A binder for this site on a bacterial methylated-DNA--protein-cysteine methyltransferase faced a mixed surface. Aromatic and aliphatic side chains lay beside positive charges and exposed backbone, and covering the nonpolar groups risked stripping water from their polar neighbours. All structures and binding outcomes described here came from computation, and none was measured.

Target sequence: MNFIRGKVVYNLPVGDVLILSDGIFLKKLVFLNYEKVNFHYIENDCQILKKAEEFLINYFEKKIWYQFEFIDYNSLNPILKKTLKIPFGKFLYYSDFSKFPRYVGKILSLNVIPIFVPCHRVISKSGIGGYTPSIEIKKILLKHESIISF

Starting design, an 87-residue minibinder: MEFKKTAKDLGLTEERYEKVRKAWIKKLKDVSEEDANIILELAEVFVLQTVKYGGDKSDDDFVEKSKDVVNLGIEDLKDAKAKAAKQ

The binder met the target with two helices. Helix 2 ran from the target's F100 and Y103, past I107 and L110, to its S75–N77 segment. Helix 3 lay across target residues F100 to K106.

## Round 1: K52Y

With K52Y, predicted binding weakened. In helix 2, the binder's K52 had donated a hydrogen bond to the backbone of target S75. Tyrosine still touched S75 but lost that bond, and binder Y53 lost its own bond to the same residue. Contact alone apparently could not replace polar pairing, and the edit was dropped.

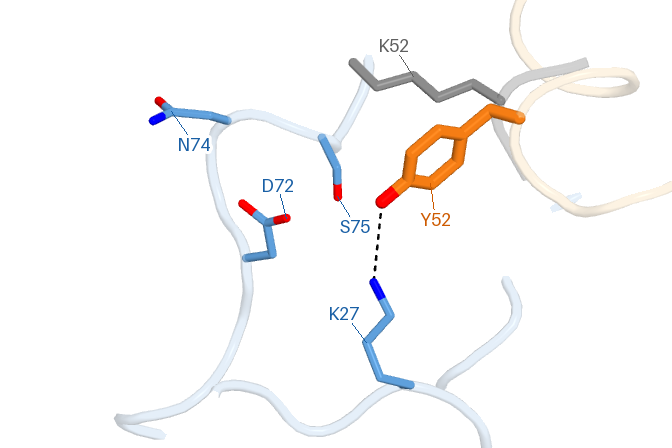
K52Y near target K27, D72, N74 and S75, with the old side chain gray, the new one orange and target residues blue. Each close-up shows one of several predicted models, with close polar atoms joined by dashes; the description keeps to bonds found in a majority of the models.

## Round 2: Q49H + D76N

When Q49H + D76N was made, the binder was predicted to bind far worse, and it could not be placed reliably. Binder Q49 had hydrogen-bonded to target N77. Binder D76, in helix 3, had formed a salt bridge with target R102 and hydrogen bonds to the backbone of R102 and Y103. Asparagine kept the shape but removed the charge, a plausible cost, though either edit could have been responsible.

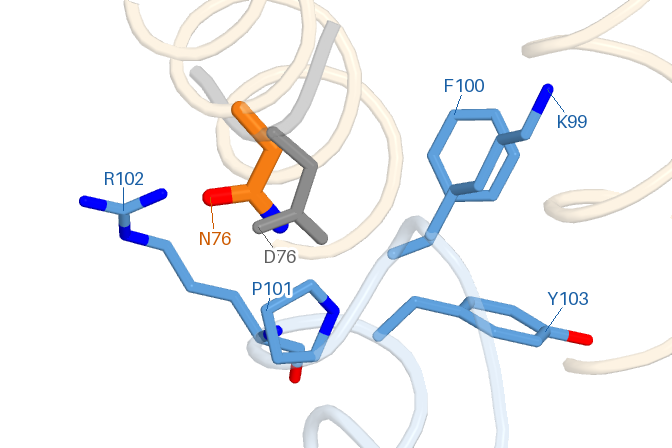
D76N by target K99, F100, P101, R102 and Y103, with the variant laid onto the earlier design's pose.

## Round 3: L77G + D79Q

Introducing L77G + D79Q sharply lowered predicted binding and left the pose uncertain. Binder L77 had rested against target F100, while D79 paired with target R102. The edits removed both a nonpolar side chain and a charge, and glycine may also have loosened helix 3.

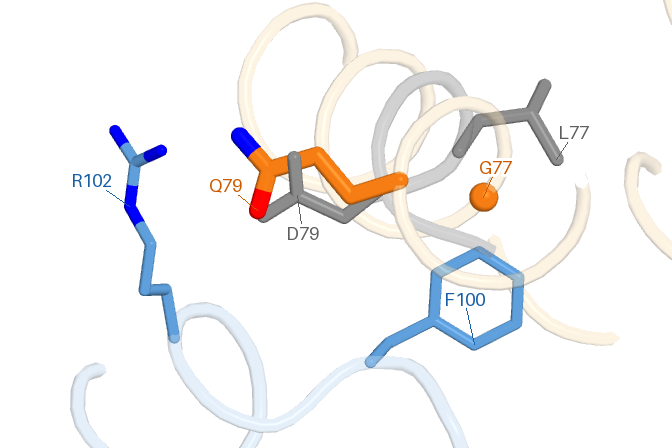
L77G + D79Q beside target F100 and R102.

## Round 4: L77G + D79R

The prediction was that L77G + D79R greatly weakened binding, again without a dependable pose. Arginine put a positive charge where the binder had paired with target R102, inviting repulsion. Because the glycine was also present, the effect of reversing the charge could not be separated.

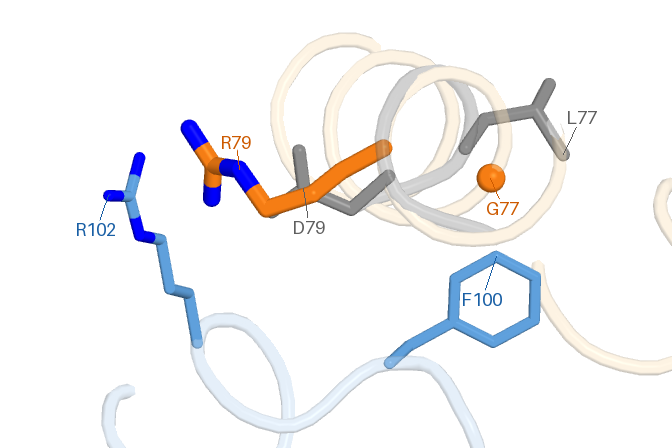
L77G + D79R near target F100 and R102.

## Round 5: D76S

With D76S alone, modelled binding fell steeply and no trustworthy arrangement emerged. The binder's aspartate had nestled against target F100, P101 and R102, engaging both the arginine's charge and the nearby backbone. A carboxylate suits the exposed NH groups at the start of a helix, and the short, neutral serine probably could not fill that role.

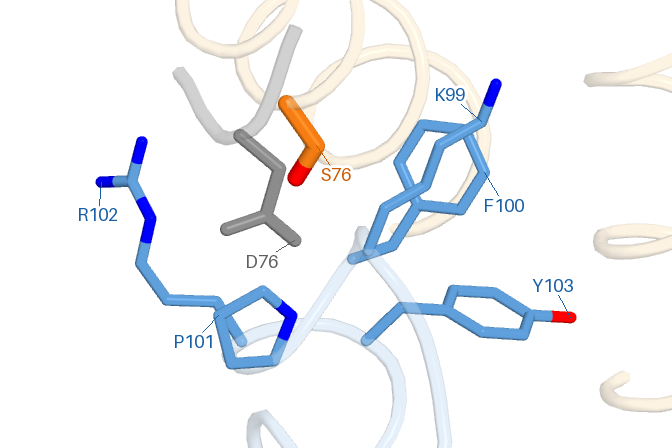
D76S with target K99, F100, P101, R102 and Y103.

## Round 6: F46P + Y53W

Once F46P + Y53W was made, the binder was expected to bind much worse, and its position became unclear. Binder F46 had covered target K106, I107 and L110, and Y53 had hydrogen-bonded to the backbone of target S75, L76 and N77. Proline could have disrupted helix 2, while tryptophan added bulk and lacked the hydroxyl.

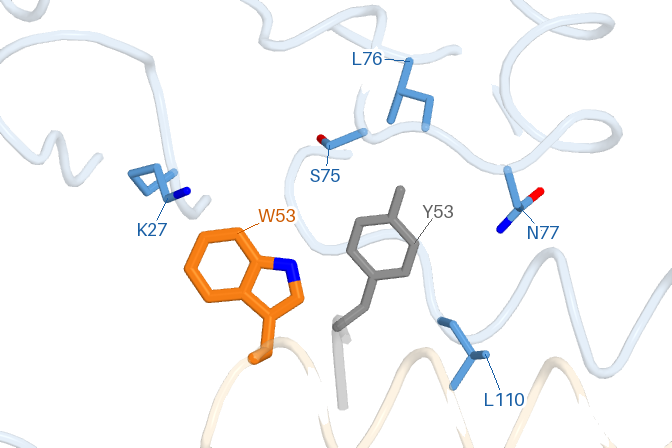
Y53W by target K27, S75, L76, N77 and L110, with the variant superposed on the earlier design's pose.

## Round 7: D79N

Introducing D79N greatly lowered predicted binding, leaving no reliable pose. Binder D79's only steady contact had been its salt bridge with target R102. Since asparagine is nearly the same size, the result pointed to the charge. Losing that charge might also have explained rounds 3 and 4 without any contribution from L77G.

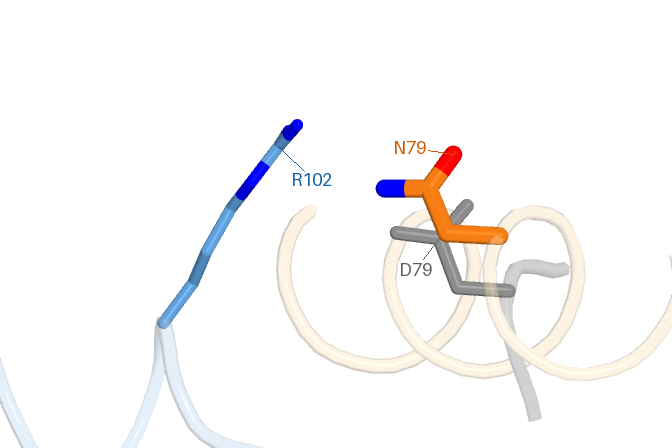
D79N opposite target R102.

## Round 8: K65W + V69L

The calculation indicated that K65W + V69L weakened binding severely, with no convincing placement. In helix 3, binder K65 had made no lasting target contact, while V69 lay against target Y103. Larger nonpolar side chains may have crowded the interface, but the contacts did not establish a cause.

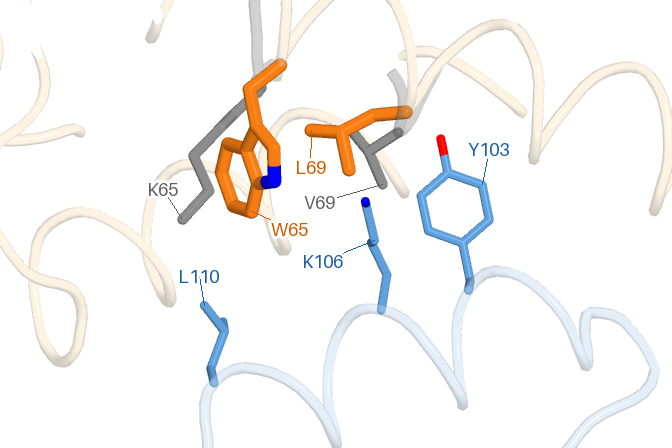
K65W + V69L near target Y103, K106 and L110.

## Round 9: L42V + Y53T

With L42V + Y53T, predicted binding dropped sharply and the complex was poorly defined. Binder L42 had fitted against target F100 and Y103, with a backbone hydrogen bond to the latter. Both edits shortened side chains on helix 2. Threonine retained a hydroxyl, but probably could not reach the target backbone as tyrosine had.

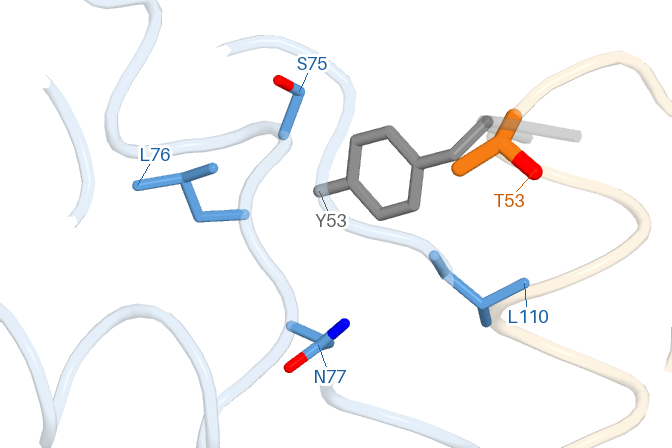
Y53T beside target S75, L76, N77 and L110.

## Round 10: F46E + D76E

When F46E + D76E was made, modelled binding was far worse and the pose doubtful. The first edit presented a charge to the target's nonpolar I107 and L110. The second kept the acid near target R102 but lengthened it, possibly spoiling its backbone hydrogen bonds. Neither edit was isolated.

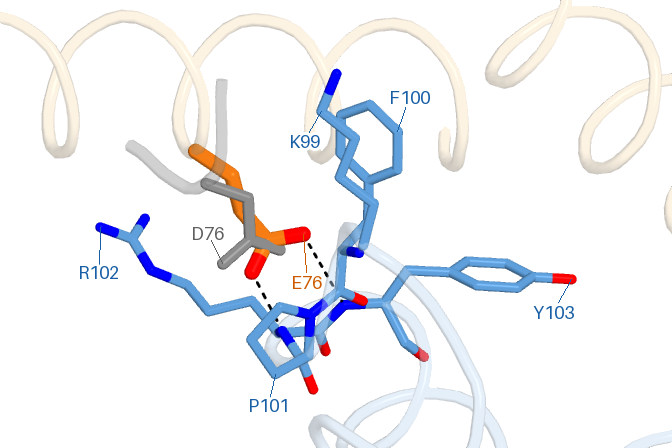
D76E with target K99, F100, P101, R102 and Y103.

## Round 11: L42F + K52D

Introducing L42F + K52D lowered predicted binding and shifted the pose. Binder F42 reached target I79 and I107 as well as F100 and Y103, and binder D35 and I39 gained contacts in the target's K99–F100 region. However, D52 made no steady contact, and binder V69 left target Y103. As in round 1, the hydrogen bonds from binder positions 52 and 53 to target S75 disappeared, perhaps outweighing the gains.

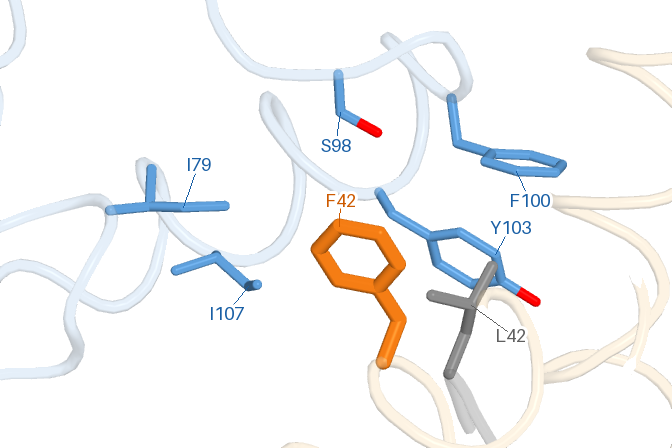
L42F among target I79, S98, F100, Y103 and I107.

## Round 12: V45I + Y53F

The prediction was that V45I + Y53F weakened binding greatly, with no credible pose. Binder V45 had only grazed target Y103. Phenylalanine preserved the ring at binder position 53 but removed the hydroxyl, suggesting that its hydrogen bonding mattered, although crowding by isoleucine remained possible. The starting design was still the best design so far.

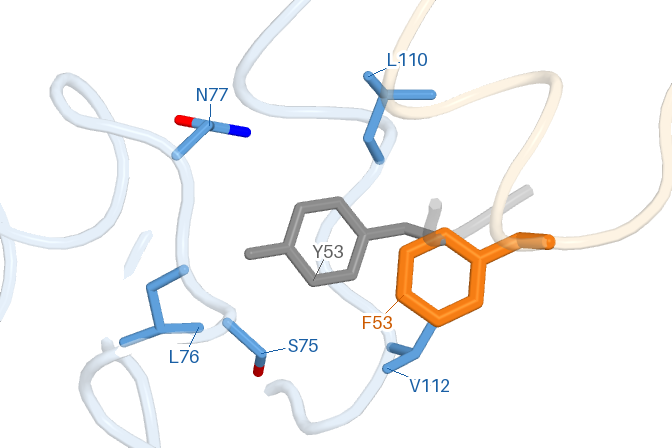
Y53F near target S75, L76, N77, L110 and V112.

## Round 13: T50A

With T50A, predicted binding improved. The threonine in helix 2 had scarcely reached target L110, whereas alanine settled against it, and binder Y53 gained contact with target V112. A smaller, nonpolar side chain that favors helices may have let the surfaces fit more closely. The edit was carried forward.

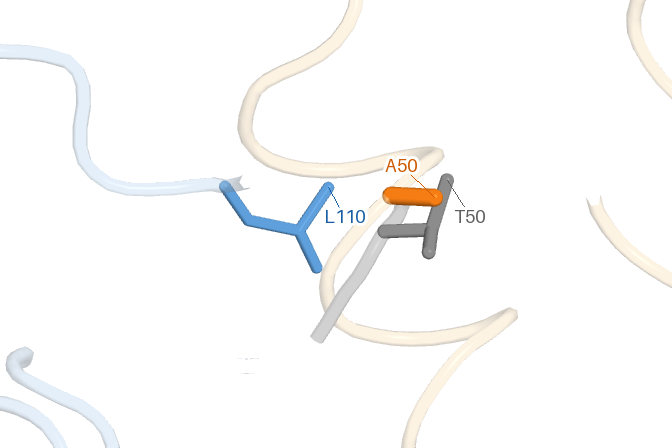
T50A next to target L110.

## Round 14: L42W + Q49L

When L42W + Q49L was added, the binder was predicted to bind far worse than the best design so far. Binder L49 extended to target I107 and L110, but W42 lost the backbone hydrogen bond to target Y103. Binder I38, Y53 and D76 also lost contact with target F100, V112 and P101, respectively. The added bulk may have unseated these neighbours.

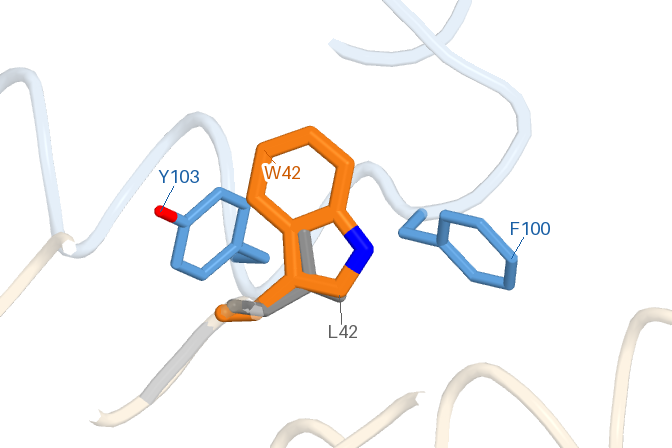
L42W against target F100 and Y103.

## Round 15: F46L

Introducing F46L lowered modelled binding. Leucine touched target Y103 and K106 but gave up I107 and L110. The binder shifted, gaining contacts around target K99 and F100 while losing the hydrogen bonds from its L42 to target Y103 and its K52 to target S75. The broad ring had apparently helped hold helix 2 in place.

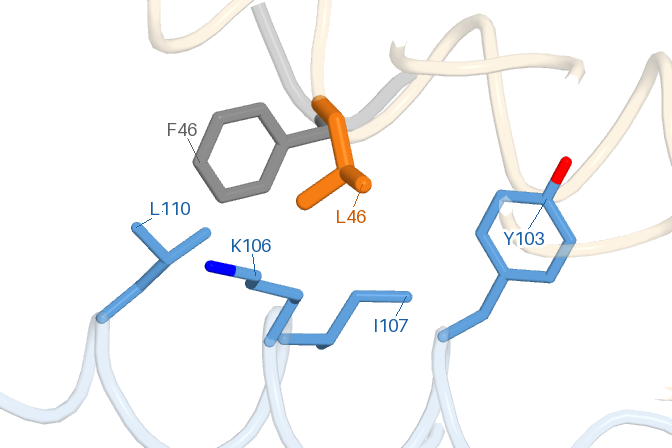
F46L among target Y103, K106, I107 and L110.

## Round 16: A80V

The calculation suggested that A80V left binding essentially unchanged. Valine, in helix 3, turned a glancing touch on target K99 into steady contact. Covering a flexible lysine at the edge of the site probably offered little, and the edit was not kept.

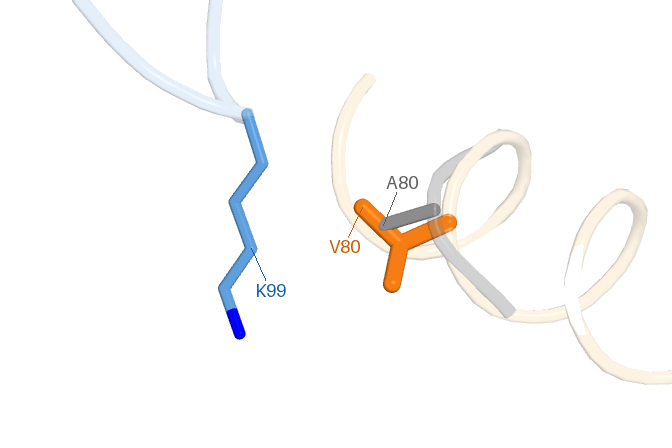
A80V beside target K99.

## Round 17: V31L + Q49E

With V31L + Q49E, predicted binding strengthened. After T50A, binder Q49 had touched target N77 without a hydrogen bond, and glutamate, a good acceptor, restored one. Binder position 31 lay in a loop and made no steady target contact with either side chain. The bond was the visible explanation, though an indirect effect of leucine was possible. Both edits were kept.

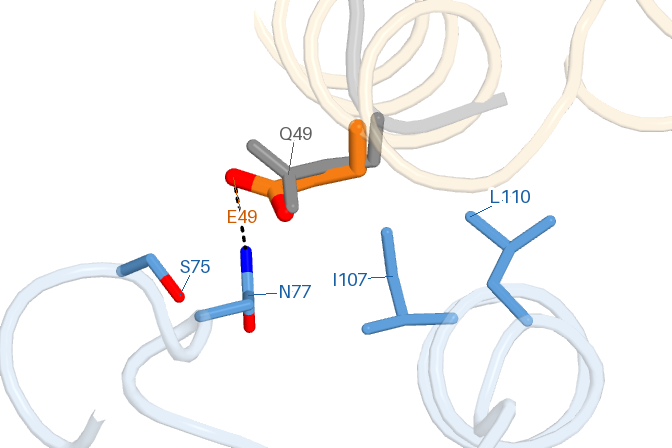
Q49E near target S75, N77, I107 and L110.

## Round 18: E49T + L72A

When E49T + L72A was made, the binder was predicted to bind better than the best design so far. Binder T49 kept the hydrogen bond to target N77 and added contact with L110, while A72 still met target R102 and K106. Binder K52 and Y53 engaged the target's S75–N77 segment more fully, although binder D68 lost its salt bridge with target K106. The smaller side chains may together have allowed a closer fit, and both were retained.

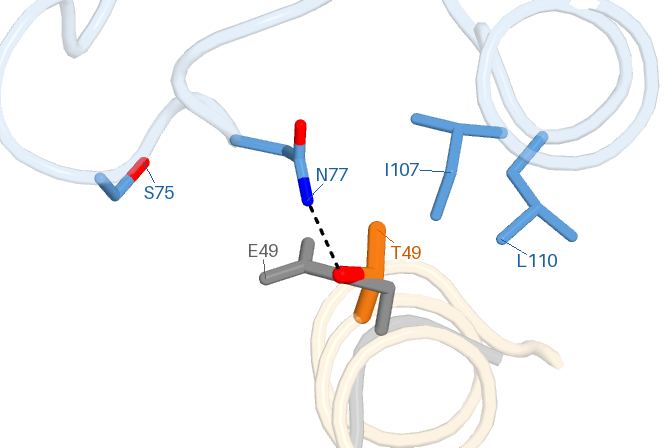
E49T near target S75, N77, I107 and L110.

## The resulting design

The best design overall carried V31L + Q49T + T50A + L72A relative to the start. Its predicted binding was far better, and its interface was modelled with confidence.

Final sequence: MEFKKTAKDLGLTEERYEKVRKAWIKKLKDLSEEDANIILELAEVFVLTAVKYGGDKSDDDFVEKSKDVVNAGIEDLKDAKAKAAKQ

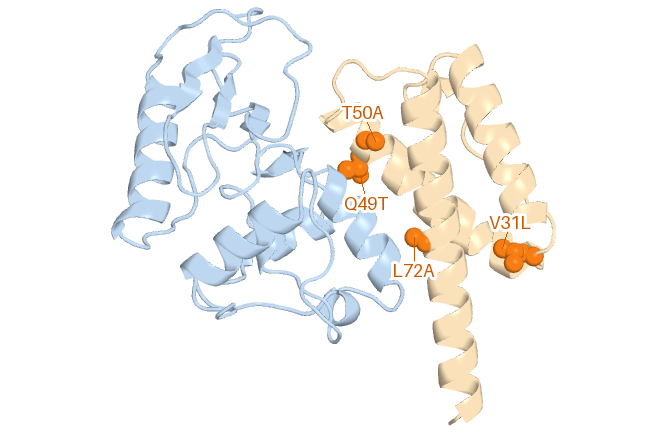
The final complex, with the target pale blue, the binder pale orange and side chains that differ from the start as orange spheres.

The predictions favored aspartates at binder positions 76 and 79, both paired with target R102, with D76 also bonding to the backbone. They favored F46 over target I107 and L110, and retained binder I38, L42, V69 and L77 around target F100 and Y103. At the target's S75–N77 segment, they favored hydrogen-bonding side chains in K52, Y53 and T49. Small residues suited position 50 and, alongside T49, position 72.

The clearest changes to avoid, each unfavorable alone in the predictions, were replacing either aspartate with a neutral polar residue, shrinking F46 and exchanging K52 for tyrosine. Evidence against replacing Y53 or enlarging L42 came only from paired edits. Overall, the predictions favored preserving the charged and backbone-binding groups and trimming selected side chains around them.